# Nanobody variants against an ACB domain-containing protein

The target was an acyl-CoA-binding (ACB) domain-containing protein from Opisthokonta, possibly a single domain of a longer chain. Its site was a helical surface where aromatic and aliphatic side chains lay among lysines and other polar residues.

Target sequence: MSKADFDQAAADVKNLSKKPSDDELLKLYGLFKQATVGENNTSKPGMLDLKGKAKWEAWNKNKGTSQGDAQQQYINFVRQLQS

Starting nanobody (VHH): QVQLVETGGGLVQPGGSLRLSCTASGFNLGILDMRWVRQAPGKGLEWLSGIEANDGSTTYADSVKGRFTISRDNAKNTLYLQMNSLQPDDTAVYFCAALDPVLALMGTDLSDLDYWGQGTQVTVSS

Predicted structure:
């Protein structure tokens, strides 16, 4: 899989015919952060920042996954959501 | 590794112009919606302008409409902000930022911008 396939998947996610659930959106978010930034080394947001905490945890679940593997997992998941 | 780096800030007299640049590395700037945001001394973050990845459409805050122009050069992976007719209250640190593709689906505010540059200082003073 190539970087072009990852870029296409990022564009395709905006055009999904069915809106993903909140859990699916967080999974997409976490994989995209892992694919673009790599491992989460940031401090966990405070308890009152519920959206920030959810985003942080979704990214943090991918610890140990390489950027290349996260790109492939992102591509695969977007394709699954398209089917 | 995704990075955004702003350049082009500086000191300018009232009525002057500056062009800010934001160079992206580690990702194709054309796949993410991009924003310019500023923070004046002692103030919160103020959204200024955006450009949409999919169709290149642009938006502006009323405070800068007609004076500021957002653009991009995908070949150079660079976002620009042309700032004309600068006034002292335009003094701020200017940031470029990017929006995760799925956060656009969830609605957005400034807290949803997850990719930020370090900022570049613009000072408008006589």
């Amino acid at each position: 899989m190539s970087k072009a396939d990852f870029d296409q998947a990022a564009a395709d996610v905006k055009n999904l015919s069915k809106k993903p659930s909140d859990d699916e959106l967080l999974k997409l978010y976490g994989l995209f952060k892992q694919a673009t930034v790599g491992e989460n080394n940031t401090s966990k947001p405070g308890m009152l920042d519920l959206k920030g905490k959810a985003k942080w945890e979704a990214w943090n679940k991918n610890k140990g996954t390489s950027q290349g593997d996260a790109q492939q997992q992102y591509i695969n998941f977007v394709r699954q959501l398209q089917s | 590794q995704v990075q955004l780096v702003e350049t082009g800030g500086g000191l300018v007299q009232p009525g002057g112009s500056l062009r800010l640049s934001c160079t992206a590395s580690g990702f194709n700037l054309g796949i993410l919606d991009m924003r310019w945001v500023r923070q004046a001394p002692g103030k919160g973050l103020e959204w200024l302008s955006g450009i949409e990845a999919n169709d290149g459409s642009t938006t502006y805050a009323d405070s800068v409409k007609g004076r500021f122009t957002i653009s991009r050069d995908n070949a150079k992976n660079t976002l620009y902000l042309q700032m004309n007719s600068l006034q002292p209250d335009d003094t701020a640190v200017y940031f470029c930022a990017a929006l995760d593709p799925v956060l656009a689906l969830m609605g957005t505010d400034l807290s949803d911008l997850d990719y930020w540059g370090q900022g570049t200082q613009v000072t408008v003073s006589s």

All structures and changes in binding described here were computed, and none was measured experimentally. Residues are numbered sequentially along each chain, not by an antibody scheme. Each candidate was made from the running best, initially the starting design, and compared with it.

## The loops around target F32 and K14

The first candidate combined P101W and V102L in CDR3, and it underperformed severely in silico. Binder P101 had rested against target F32, while binder V102 lay among target V13, L25, L28 and Y29. The variant could not be placed reliably on the target, suggesting that the site had no room for at least one of the larger side chains.

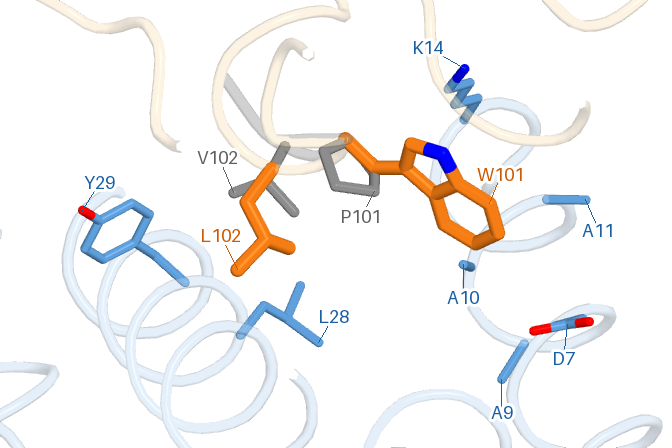
P101W and V102L laid onto the earlier pose near target A10, K14, L28 and Y29, with old side chains in gray, new ones in orange and target residues in blue. Dashes in these pictures mark polar contacts in a single prediction; only those that persist from model to model count as bonds in the text.

P101W alone was predicted to be highly damaging. With no dependable pose again, this mutation was enough to explain the previous loss, leaving V102L unjudged. Proline is compact and restrains the backbone, and tryptophan offers neither property.

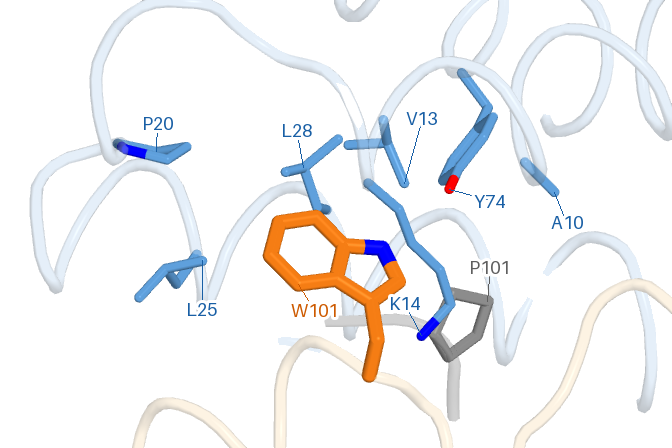
P101W among target A10, V13, K14, L25, L28 and Y74.

L32I in CDR1 with A53G in CDR2 was predicted to be tolerated, without a gain, and was not kept. Binder L32 had packed against target F32, which the isoleucine only grazed, and binder position 53 stayed at the fringe of target K14. New contacts from binder I31 to target A11 and binder D100 to target F32 may have compensated.

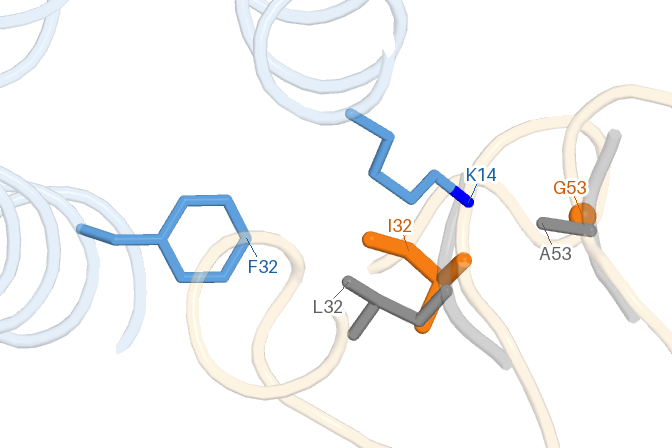
L32I and A53G beside target F32 and K14.

D100V in CDR3 performed on a par with the running best in silico and was set aside. The aspartate had lain against target Y29, and valine also reached target F32 and K33. The negative charge therefore seemed dispensable, although the wider contact brought no evident benefit.

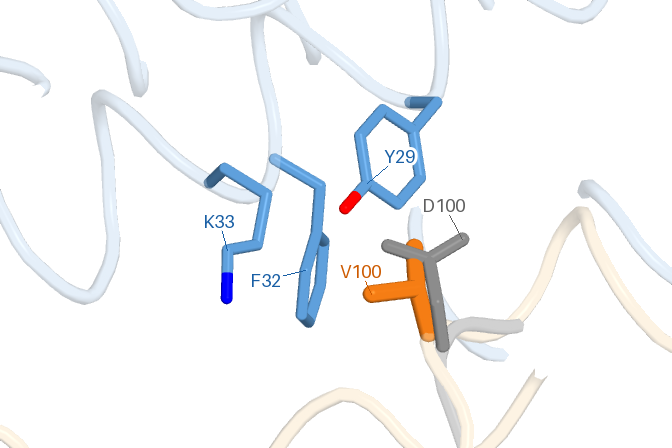
D100V with target Y29, F32 and K33.

The CDR1 mutation D33G was predicted to be neutral, so the starting design remained the running best. Glycine gave up a salt bridge to target K14, but a backbone hydrogen bond formed between binder I31 and that lysine, and binder D114 met target K33. These contacts may have offset the missing charge pair.

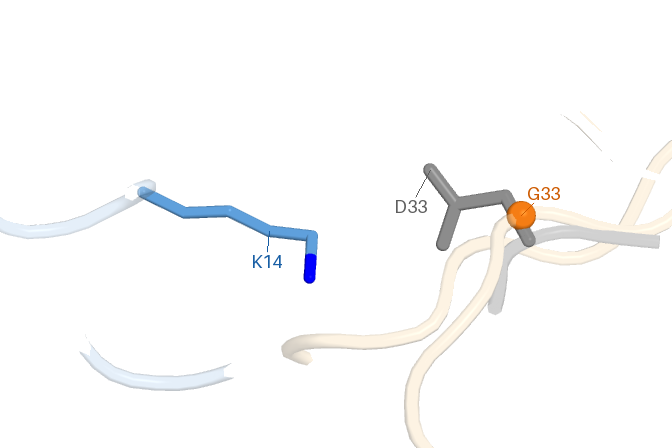
D33G next to target K14.

P101E with D112Q, both in CDR3, underperformed in silico. Binder P101 had contacted target F32, and binder D112 had formed a salt bridge with target K51, but the variant had no trustworthy pose. Placing a carboxylate in a nonpolar patch could have been costly, as could losing the salt bridge.

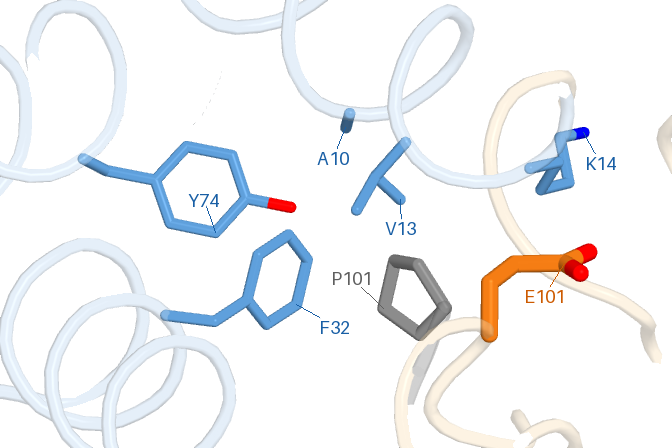
P101E among target A10, V13, K14, F32 and Y74.

## From target V37 to K55

The CDR3 pair L103Y and D114V outperformed the starting design in silico and became the running best. Binder D114 had made a hydrogen bond to target Y29 and a salt bridge to target K55. In a shifted pose, valine lay instead against target F32, T36 and V37, a patch suited to a small hydrophobic side chain. Binder L103 had packed against target Y29 and K55, whereas tyrosine merely brushed the lysine.

Binder G26 gained a backbone hydrogen bond to target K3, and binder I31 and D100 reached target A11 and F32, respectively. Binder V2 left target T36, binder M106 left target L25, and binder D112 lost its salt bridge to target K51. The valine's packing was a plausible source of the gain, but neither mutation was tested alone.

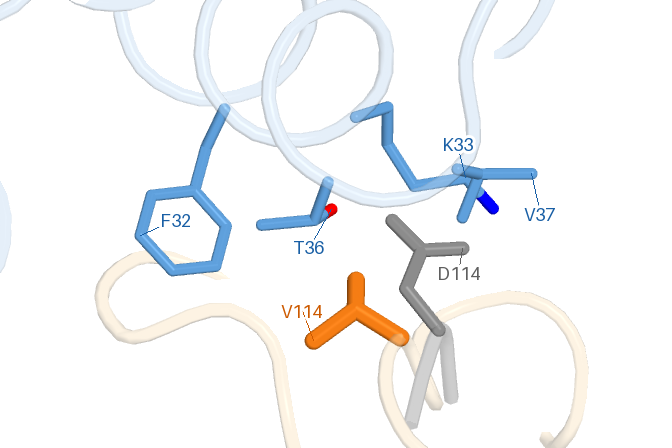
D114V with target F32, K33, T36 and V37, the old binder laid onto the new pose.

## Target F32 and the polar margins of the site

P101Q was predicted to be severely damaging. In the shifted pose, binder P101 sat among target A10, V13 and F32, and with glutamine no reliable complex emerged. As an uncharged polar residue had now fared poorly alongside tryptophan and glutamate, proline's shape or rigidity seemed the likeliest common explanation.

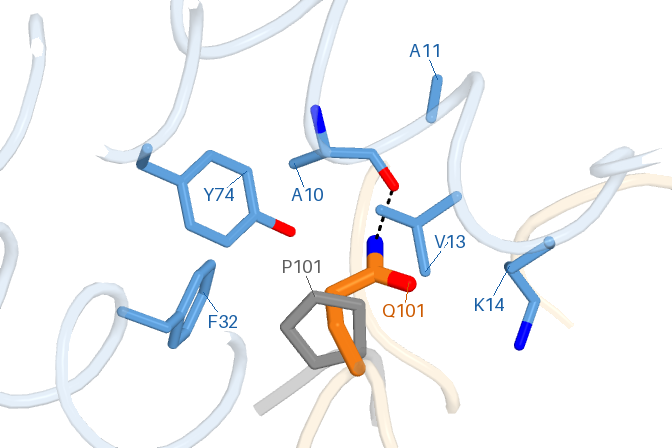
P101Q surrounded by target A10, A11, V13, K14, F32 and Y74.

A candidate carrying L32Y in CDR1 and L105K in CDR3 underperformed by a wide margin in silico. Binder L32 had leaned on target F32, while binder L105 only skimmed target D22. Lysine might in principle have paired with that aspartate, but the pose was too uncertain to show this or to assign the loss to either mutation.

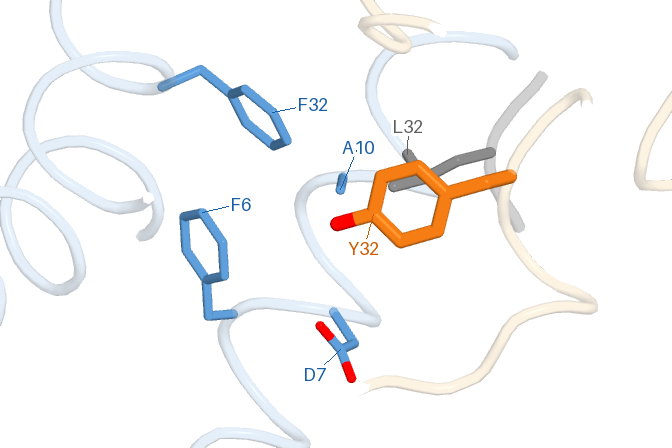
L32Y near target F6, D7, A10 and F32.

Combining D33Y with L105G was predicted to do heavy damage. The mutations removed the salt bridge from binder D33 to target K14 and the leucine near target D22, and no convincing pose remained. Since D33G had been tolerated in the earlier background, tyrosine's bulk or a more flexible CDR3 seemed likelier causes than the lost charge alone.

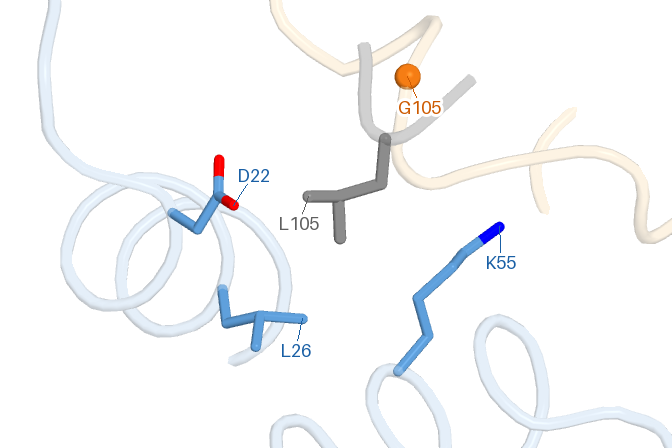
L105G beside target D22, L26 and K55.

D33S with the CDR2 mutation N54H underperformed in silico. Neither new residue held a steady contact, whereas binder D33 had paired with target K14 and binder N54 had lightly touched target K14 and N15. Packing also disappeared between binder I31 and target A11, and between binder D112 and target Y29. Unlike with D33G, no new hydrogen bond to target K14 appeared, which may partly explain the difference.

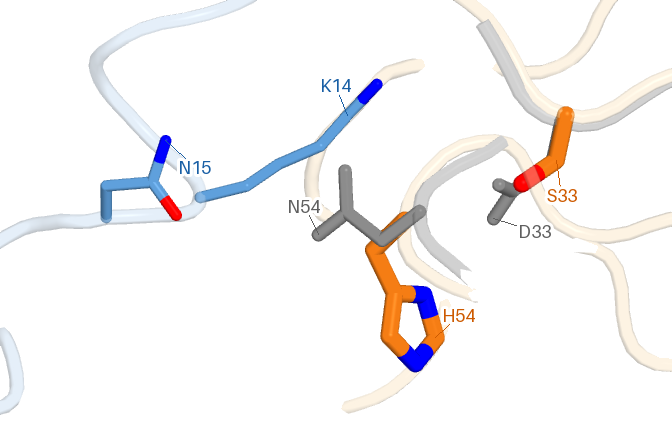
D33S and N54H with target K14 and N15.

## CDR3 and the surface around target L25 and Y29

Y103S was predicted to be advantageous and was carried forward. Tyrosine had made only glancing contact with target K55, whereas serine settled against target Y29. Binder M106 now packed against target L25 and Y29, and binder D112 against target K55. The gain belonged to this single mutation, probably because a smaller side chain let the loop sit closer to the target.

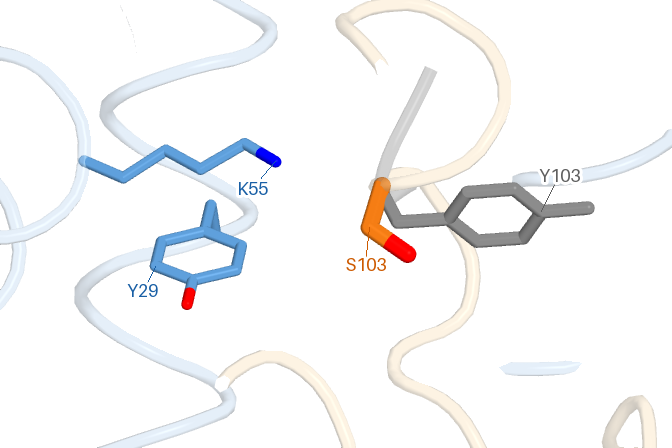
Y103S beside target Y29 and K55.

With L105P and G107F, the next candidate greatly underperformed in silico. In the running best, binder L105 touched target L25 and the backbone of binder G107 hydrogen-bonded to target K55, but the variant could not be positioned with confidence. Adding a proline or replacing a glycine restricts backbone geometry, so either could have distorted this stretch of CDR3.

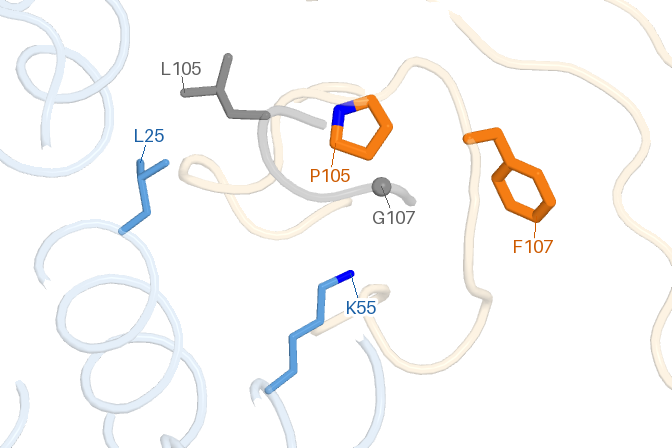
G107F and L105P laid onto the earlier pose, with target L25 and K55.

N54D together with P101A was predicted to be strongly damaging. Binder N54 had been marginal to target K14 and N15, while binder P101 had nestled among target A10, V13, K14 and F32. The lack of a credible pose matched the other proline replacements and suggested that small size was not enough, although N54D may have contributed.

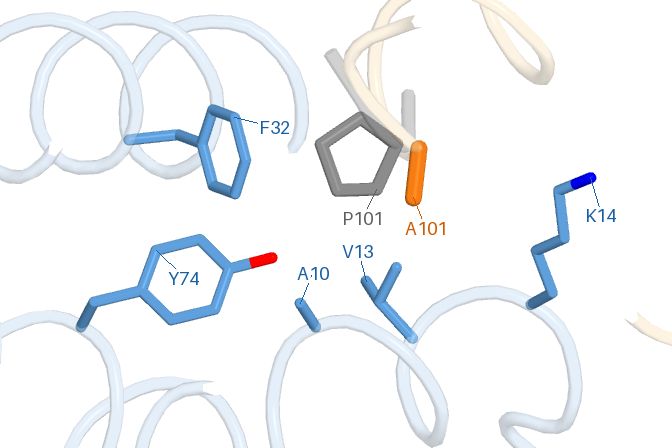
P101A among target A10, V13, K14, F32 and Y74.

D100A with L105F outperformed the running best in silico, and both mutations were kept. Alanine preserved the aspartate's contacts with target Y29 and F32 without holding a charge against their rings. Phenylalanine extended the leucine's contact with target L25 to target L26 and K55. Broader nonpolar packing and easier burial were both plausible benefits, and their shares could not be separated.

Backbone hydrogen bonds also formed from binder I31 to target K14 and from binder S103 to target K55. Binder V102 exchanged target L28 and Y29 for target K14, and binder M106 left target L25.

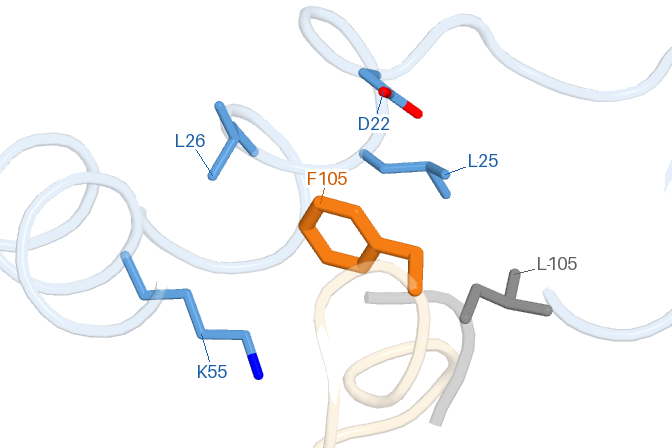
L105F with target D22, L25, L26 and K55.

## CDR1 and the hydrophobic contacts of CDR3

L32F paired with the reversion F105L underperformed sharply in silico. The new phenylalanine in CDR1 still met target F32, but leucine at binder position 105 kept only target L25. Binder I31 lost target D7, binder P101 lost target V13, and binder V102 lost target K14. Added packing of binder M106 against target L25, Y29 and K55 apparently did not make up for these losses.

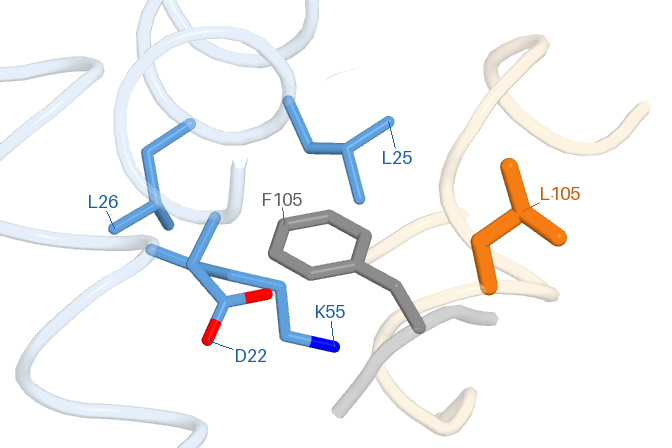
F105L near target D22, L25, L26 and K55.

The double mutation F105N and V114N was predicted to be very damaging. Binder F105 had covered target L25, L26 and K55, and binder V114 had covered target F32, T36 and V37. No reliable pose was found, consistent with polar amides being poor substitutes on one or both of these largely nonpolar patches.

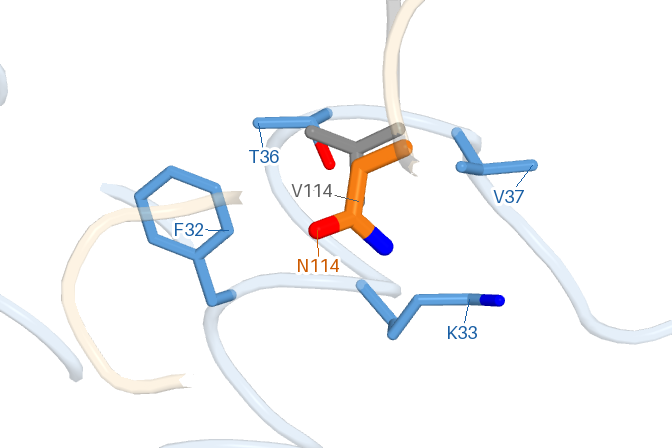
V114N laid onto the earlier pose, with target F32, K33, T36 and V37.

G26K and I31L in CDR1 were predicted to be tolerated but no better, and were not adopted. The hydrogen bond from binder position 26 to target K3 survived, as a backbone interaction can when the side chain changes. Leucine at binder position 31 kept target D7 but lost target A11 and the hydrogen bond to target K14, suggesting some latitude at this edge.

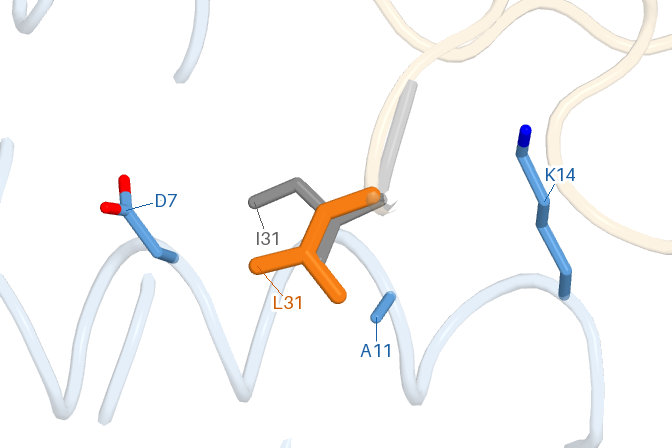
I31L beside target D7, A11 and K14.

L32Q with F105L underperformed substantially in silico. Glutamine only grazed target K14 and F32, in place of leucine's packing on the ring, and binder position 105 again retained only target L25. Binder V102 regained target L28 and binder M106 regained target L25 and Y29, but the hydrogen bond from binder S103 to target K55 was lost. Both F105L candidates also lost the contacts of binder P101 with target V13 and binder V102 with target K14. That pattern pointed toward a role for binder F105, although both had changed binder L32 as well.

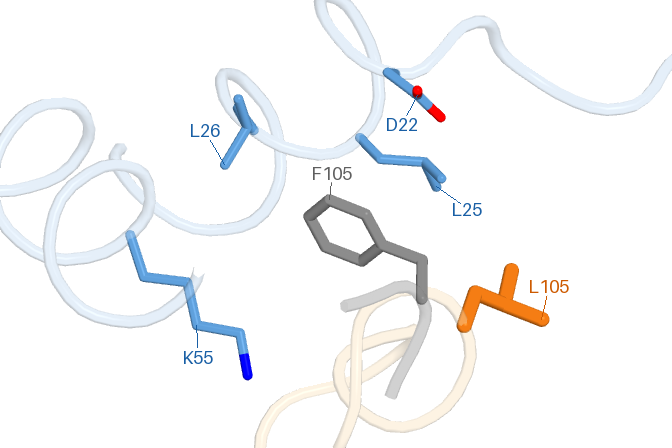
F105L with target D22, L25, L26 and K55.

## The interface as a whole

The overall best design was the candidate that introduced D100A and L105F. It differed from the start by D100A, L103S, L105F and D114V, far outperformed it in silico, and had a confidently predicted interface.

Final sequence: QVQLVETGGGLVQPGGSLRLSCTASGFNLGILDMRWVRQAPGKGLEWLSGIEANDGSTTYADSVKGRFTISRDNAKNTLYLQMNSLQPDDTAVYFCAALAPVSAFMGTDLSDLVYWGQGTQVTVSS

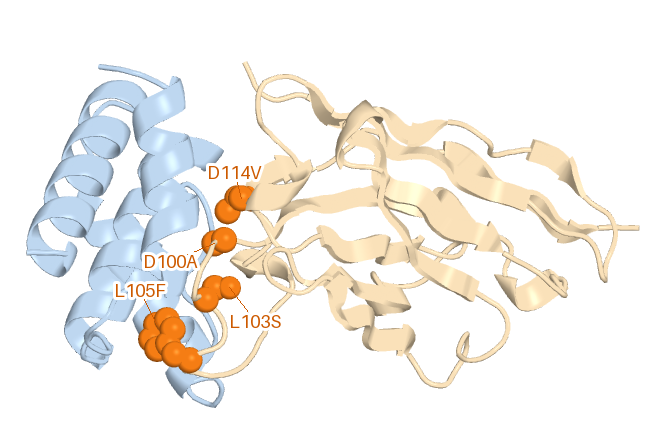
The whole final complex, with the target in pale blue, the binder in pale orange and side chains that differ from the start as orange spheres.

The predictions favored a largely nonpolar CDR3 spread across the target's helices. The clearest preference was for proline at binder position 101, against target A10, V13 and F32, with binder V102 alongside on target V13, K14 and L25. At binder position 103, a small serine next to target Y29 was preferred to tyrosine. On the evidence of paired mutations only, the predictions also favored an aromatic residue at binder position 105 for target L25, L26 and K55, and a small hydrophobic one at binder position 114 for target F32, T36 and V37. Binder position 100 needed no charge, and an aliphatic residue at binder position 32 was the safest partner for target F32.

Polar contacts surrounded this core in the model. Binder D33 and D112 formed salt bridges with target K14 and K55, respectively, and backbone hydrogen bonds engaged target K3, K14, K33 and K55. Some of these looked exchangeable, notably those to target K14. The predictions argued most firmly against replacing binder P101, and more tentatively against bulk at binder positions 103 and 107, aromatic or polar residues at 32, polar residues at 105 and 114, and glycine or proline at 105.